Engineer: This site on the anti-sigma factor antagonist from Phycisphaerae mixes nonpolar helical surface with charged and polar side chains. A binder has to cover the first without leaving the others short of water or partners.

The target is: MNDRTPLKVTTSDHDGARVLHPQGEIGYQEAPEFRTFVRAAFDAKPRAVVVDLGGVAYMGTPGVATLVEGLQISKRVGIPLVVAAMNDRVRAIFEIARLHTVFKIAASVDEAVKP

The starting minibinder, of 86 residues, is: SEEEREALEEFFRELQKAKSKREFISIILKYFAELDAEDAFEYLKKNAHKLPPKFRKLFKKIAKKMEKALENGNDSKIFEILLEYL

Modelled complex:
Amino acid sequence: MNDRTPLKVTTSDHDGARVLHPQGEIGYQEAPEFRTFVRAAFDAKPRAVVVDLGGVAYMGTPGVATLVEGLQISKRVGIPLVVAAMNDRVRAIFEIARLHTVFKIAASVDEAVKP
Amino acid sequence: SEEEREALEEFFRELQKAKSKREFISIILKYFAELDAEDAFEYLKKNAHKLPPKFRKLFKKIAKKMEKALENGNDSKIFEILLEYL
């Protein structure tokens, strides 16, 4: 069944922080495009990269793996990565994998963009 | 560095104490996310004979897939592989 919500990613800037706003689902088909946006956000060399997951109803393992790759880039280039506004379903995946202890997680984008 | 060496040794100590396959994989995923994943993988490969016997076959399967992904320059694939084993 092909009733999946297409991924749409927009960006915004807040006081030098680059915010990614993926909307829809991030599974196997969507992850390569999502990866491109994550890498581009770091290439812009902002004060911080924020990924707003408030519009993401579903995230599969390829999407989570892309965020982990983003964390690796974050550590290598010295630009903080914050993941914001996760729903309970996405958060549960992070907790099972013990990723909640290694990511900076914010309840909202407003919280995530604070210096 | 000395700091990375200490972290790798702690990583391995936690792996030796793992009680289940899920715990074993979760520890690898956490440390690969926190450290340089390639360095952590190389350390684990060099010390695989010291892993609890019950996880050695599992690690060999996972390592084979991860090694292929690294040869292809696809670093994000190693995390996807680990997540799929949870």

Analyst: Every structure and binding change here is a computed prediction, not a measurement. Each design is compared with the parent sequence, the best one so far.

Engineer: Binder L29 rests against target A97 and L99, and binder E84 hydrogen-bonds to target Y28. Following L29K+E84D, how does binding compare with the start?

Analyst: It is predicted to be far worse, with no reliable placement of the binder. Burying lysine's charge in a nonpolar patch is a plausible cause, though the shorter aspartate may contribute.

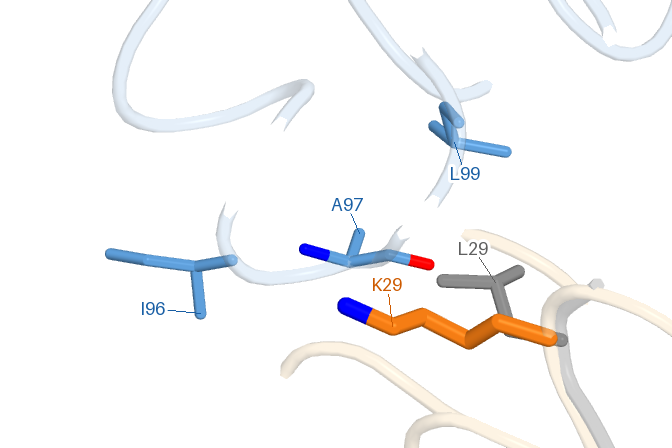
L29K, overlaid on the earlier pose, with the old side chain gray, the new one orange and target I96, A97 and L99 blue. Only one of the repeated predictions is pictured each time, with dashes for its possible hydrogen bonds; the text goes by what most predictions agree on, which may be fewer bonds.

Engineer: Binder E23 grazes target R98, the L35 backbone bonds to target Q72, and E80 meets target Y28 and P62. Can I order E23T+L35I+E80D without losing binding?

Analyst: No, predicted binding drops. No dependable complex emerges, so contacts cannot show which replacement is responsible.

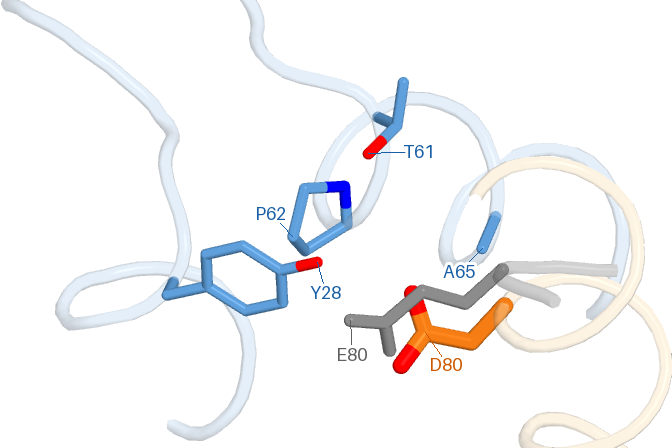
E80D with target Y28, T61, P62 and A65.

Engineer: Binder K30, on helix 2, lies against target V102. I need at least the parent sequence's binding. Does K30Q clear that bar?

Analyst: Yes, it is predicted to surpass it, and is carried forward. Glutamine leans on target R98 and hydrogen-bonds to both R98 and T101. A neutral amide probably suits the arginine's neighborhood better than another positive charge.

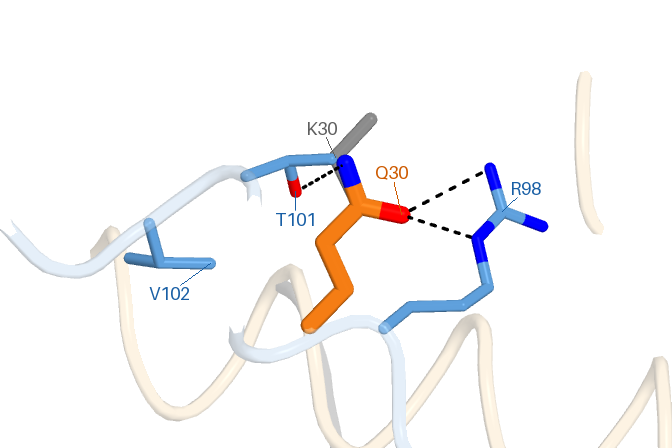
K30Q with target R98, T101 and V102.

Engineer: On binder helix 5, D75 has no lasting contact, while S76 bonds to target R35 and touches target E69. How does D75I+S76A compare?

Analyst: It is predicted to bind better and becomes the parent sequence. Both new residues sit against target E69, which also bonds to the binder's A76 backbone. Removing an acid near E69 and adding packing may both help.

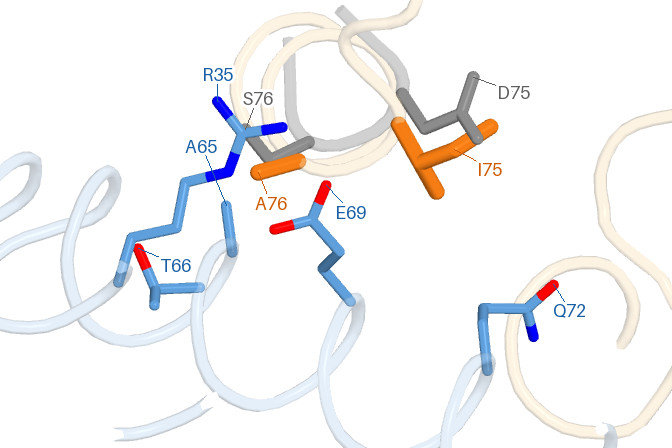
D75I+S76A with target R35, A65, T66, E69 and Q72.

Engineer: Binder E80 now rests on target P62. Is E80R safe to order?

Analyst: No, binding is expected to fall. Arginine still touches P62, and binder E14 gains a salt bridge to target R98. However, binder I75 loses its packing on target E69, A76 its backbone bond there, and F79 its contact with target Q72. The long cation may unsettle helix 5.

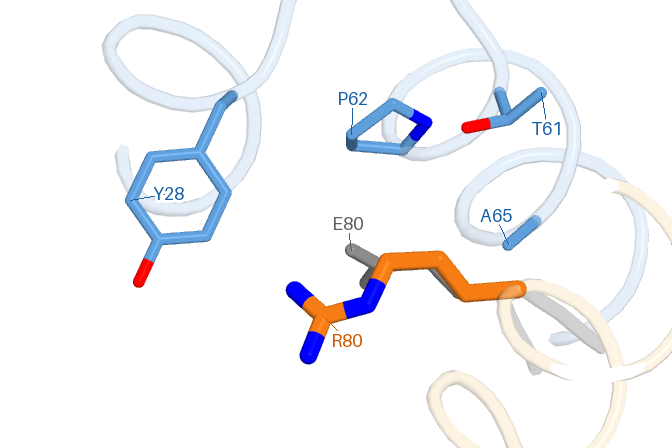
E80R with target Y28, T61, P62 and A65.

Engineer: Binder I75 leans on target E69. Does I75A at least match the parent sequence?

Analyst: No, its predicted binding falls short. Alanine loses that contact, and backbone bonds from binder A37 to target Q72 and binder A76 to target E69 disappear, although binder E14 again pairs with target R98. Isoleucine's bulk appears useful in itself.

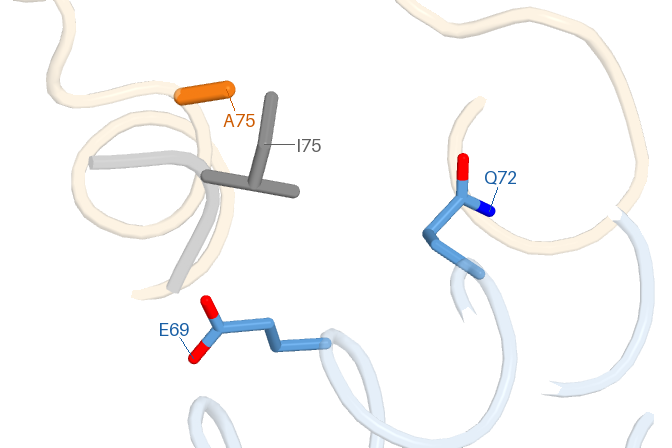
I75A with target E69 and Q72.

Engineer: Binder A33 bonds to target Q72 through its backbone. How does binding compare after A33Y?

Analyst: It is predicted to be far worse, with no convincing docked arrangement. A backbone this close to the target probably leaves no room for an aromatic ring.

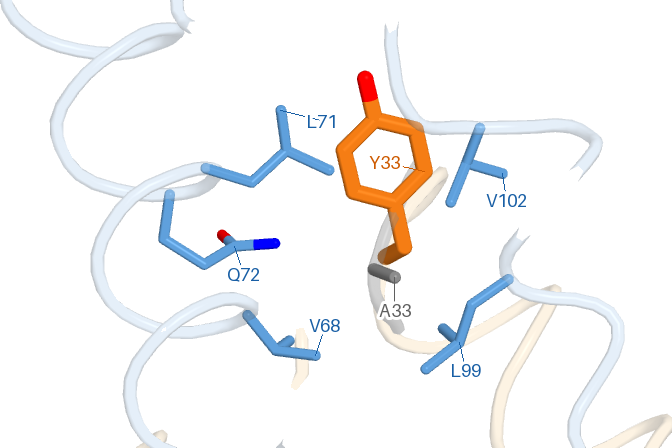
A33Y with target V68, L71, Q72, L99 and V102.

Engineer: Binder S26 touches target R98, the F32 backbone bonds to target Q72, and N74 skims target R35 and E69. Can I order S26A+F32L+N74D without worry?

Analyst: Yes, predicted binding improves, and all three are kept. Binder A26 and L32 preserve the old contacts, while I75 takes over from F79 against target Q72. Binder D74 forms a salt bridge with target R35, which may outweigh repulsion from nearby target E69, but no replacement is isolated.

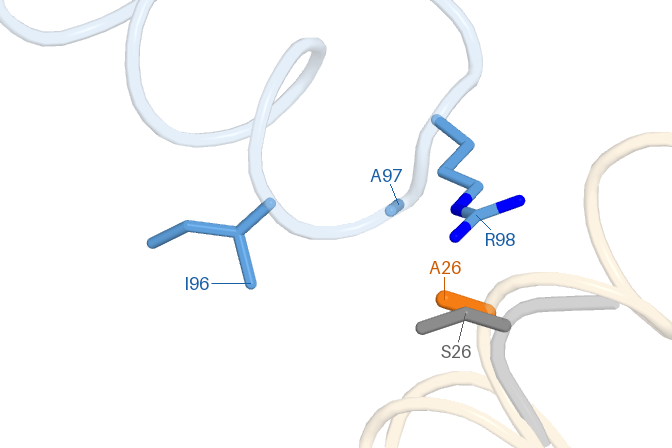
S26A with target I96, A97 and R98.

Engineer: Binder E84 bonds to target Y28, and the terminal L86 covers target I96 and A97. Does E84V+L86W meet the parent sequence's standard?

Analyst: No, it is predicted to fall far short, and its position on the target is uncertain. Valine cannot make the side-chain hydrogen bond, and tryptophan may be too large. Either could be responsible.

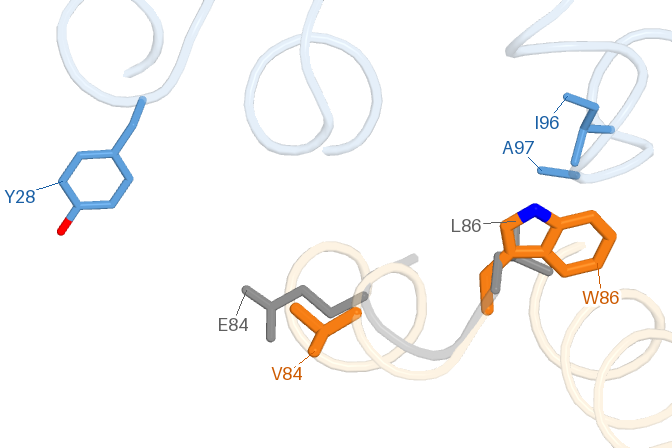
E84V+L86W with target Y28, I96 and A97.

Engineer: Binder L29 currently sits against target A97. How does L29I compare?

Analyst: It binds better in the prediction and is carried forward. Isoleucine reaches both target A97 and L99, so its earlier branching seems to fit this nonpolar patch more closely.

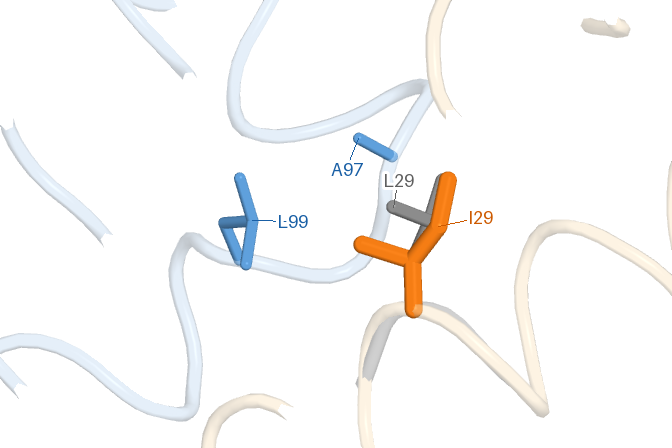
L29I with target A97 and L99.

Engineer: Binder E84 now only brushes target T61. Can I order E84N without losing binding?

Analyst: Yes, binding is expected to hold steady, though the parent sequence stays unchanged. Asparagine hydrogen-bonds to T61, while binder E23 loses a salt bridge to target R98, perhaps cancelling the gain.

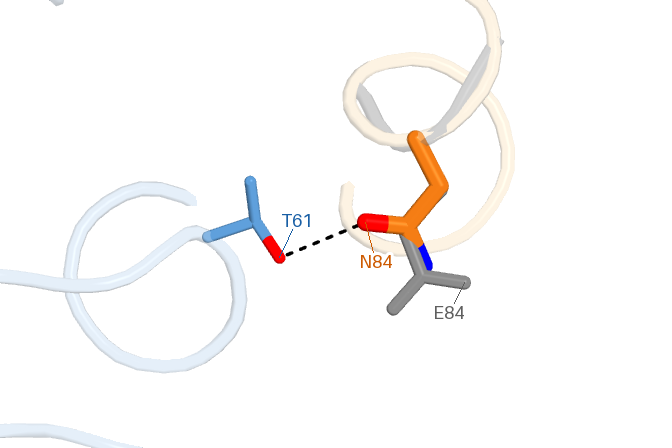
E84N with target T61.

Engineer: Binder A33 has its backbone bond to target Q72, and E84 its faint contact with target T61. Does A33P+E84L clear the bar?

Analyst: No, modelled binding is far worse. Both contacts survive, but binder L35 and A37 lose their backbone bonds to target Q72. Binder E34 trades its backbone bond to target K75 for packing and a salt bridge. Proline plausibly distorts the end of helix 2, although leucine may share the blame.

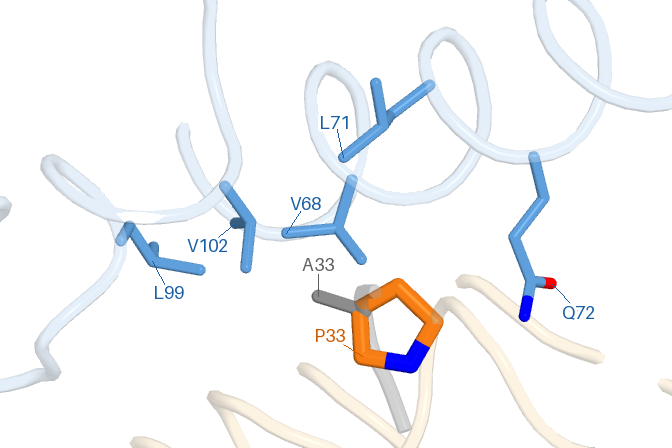
A33P with target V68, L71, Q72, L99 and V102.

Engineer: Binder Q30 lies along target R98 and hydrogen-bonds to it. How does binding compare following Q30D?

Analyst: It is predicted to be far worse, despite the opposite charges. Aspartate touches R98 without the hydrogen bond, and binder backbone bonds to target E69, Q72 and K75 are lost. It may be too short to engage the arginine without shifting the binder.

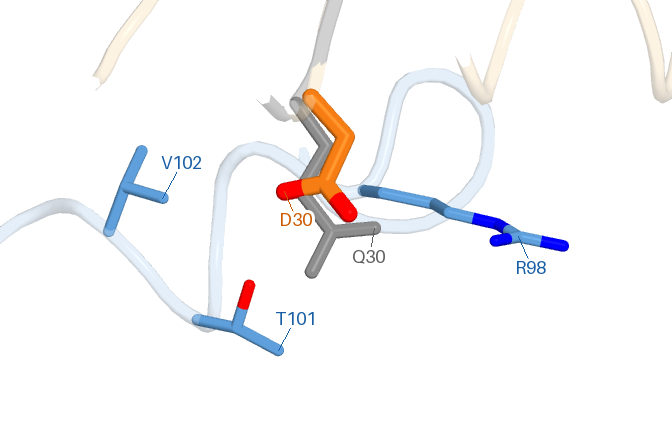
Q30D with target R98, T101 and V102.

Engineer: Binder E34 touches target V102 and bonds through its backbone to target K75. Binder E80 rests on target P62, and E84 grazes target T61. Is E34K+E80L+E84N safe to order?

Analyst: Yes, predicted binding improves, making this the parent sequence. Lysine keeps the old contacts, leucine spreads across target Y28, T61 and P62, and asparagine bonds to Y28 and T61. Binder Q30 also regains its bond to target T101. E84N alone changes little, so the benefit probably needs at least one other replacement, perhaps leucine with its broader packing.

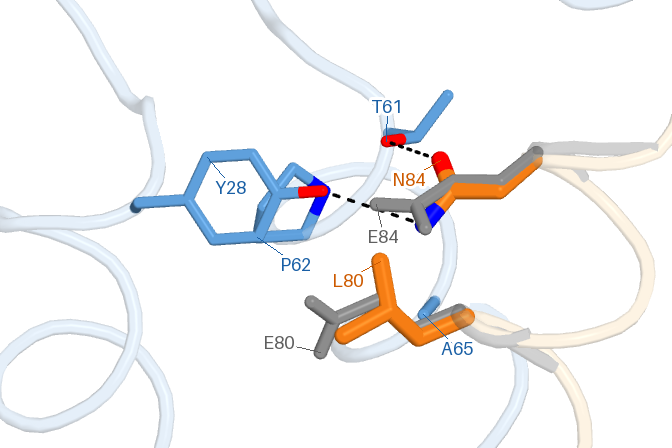
E80L+E84N with target Y28, T61, P62 and A65.

Engineer: Binder E14 skims target R98, Q30 bonds to target R98 and T101, and D74 pairs with target R35. Is E14L+Q30E+D74E at least as good?

Analyst: No, it is predicted to fall short. Binder E30 forms a salt bridge with target R98 and keeps the T101 bond, but binder L14 and E74 make no stable contact. Salt bridges from binder positions 23 and 74 vanish, as does L80's contact with target Y28. Those losses may outweigh the new pairing.

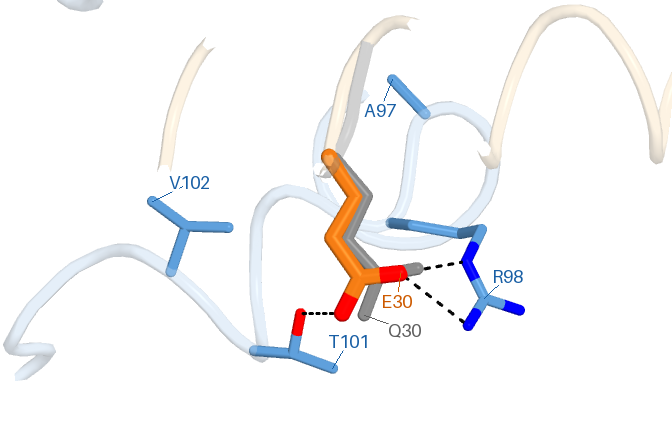
Q30E with target A97, R98, T101 and V102.

Engineer: Binder A26 touches target R98, the A37 backbone bonds to target Q72, and I78 has no regular target partner. How does A26S+A37P+I78V compare?

Analyst: Predicted binding is worse. Serine adds a bond to target R98, and valine stays uninvolved. Proline touches target Q72, but binder positions 32, 35 and 37 lose their backbone bonds to it, while 33 and 35 gain bonds to target K75. Proline's missing amide hydrogen is a likely cause, though it is not isolated.

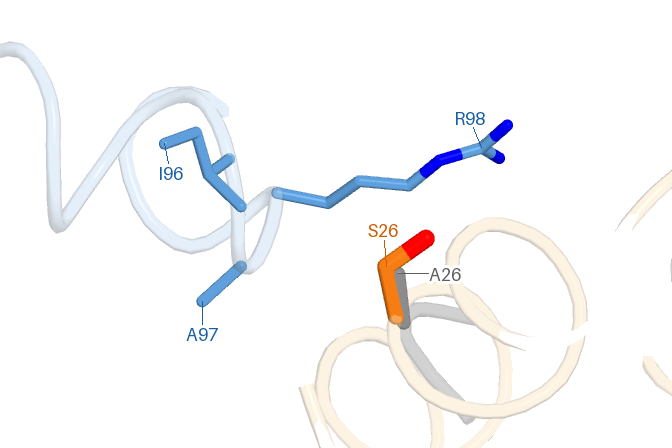
A26S with target I96, A97 and R98.

Engineer: Binder I27 leans on target R98, while binder F12 and K60 have no persistent target contact. Can I order F12I+I27T+K60E without losing binding?

Analyst: Yes, computed binding holds about steady, and the parent sequence is retained. Threonine gains a hydrogen bond to R98 as binder Q30 loses one, possibly an even trade. The other two replacements stay out of the interface.

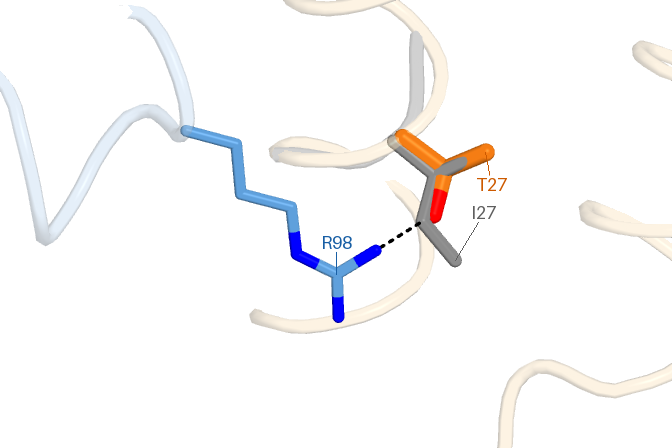
I27T with target R98.

Engineer: Which design is best overall?

Analyst: The one carrying S26A+L29I+K30Q+F32L+E34K+N74D+D75I+S76A+E80L+E84N. It is predicted to bind far better than the start, with a confidently modelled interface.

Its sequence is: SEEEREALEEFFRELQKAKSKREFIAIIIQYLAKLDAEDAFEYLKKNAHKLPPKFRKLFKKIAKKMEKALENGDIAKIFLILLNYL

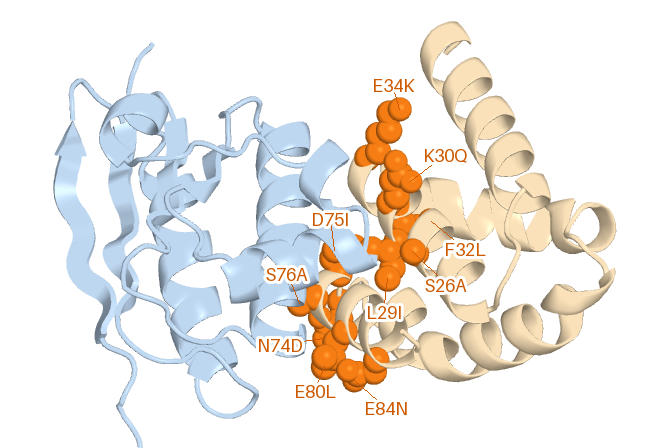
The final complex, with the target pale blue, the binder pale orange and side chains that differ from the start as orange spheres.

Engineer: What does this target want from a binder?

Analyst: The predictions favor closely fitting nonpolar side chains on two helices. On binder helix 2, isoleucine at 29 covers target A97 and L99. On helix 5 and its tail, F79, L80, L83 and L86 cover target Y28, the surface from T61 to V68, and I96 and A97. Binder I75 supplies bulk against target E69 and Q72.

Around that packing, they favor polar groups of suitable reach: glutamine at binder 30 for target R98 and T101 and, with less direct evidence, glutamate at 23 for target R98, aspartate at 74 for target R35 and asparagine at 84 for target Y28 and T61. The binder backbone from 32 to 37 holds target Q72 and K75, with a small alanine at 33.

Individually, they disfavor aspartate at binder 30, tyrosine at 33, alanine at 75 and arginine at 80. Lysine at 29, proline at 33 or 37 and tryptophan at 86 also look worth avoiding, though each appears only alongside other replacements.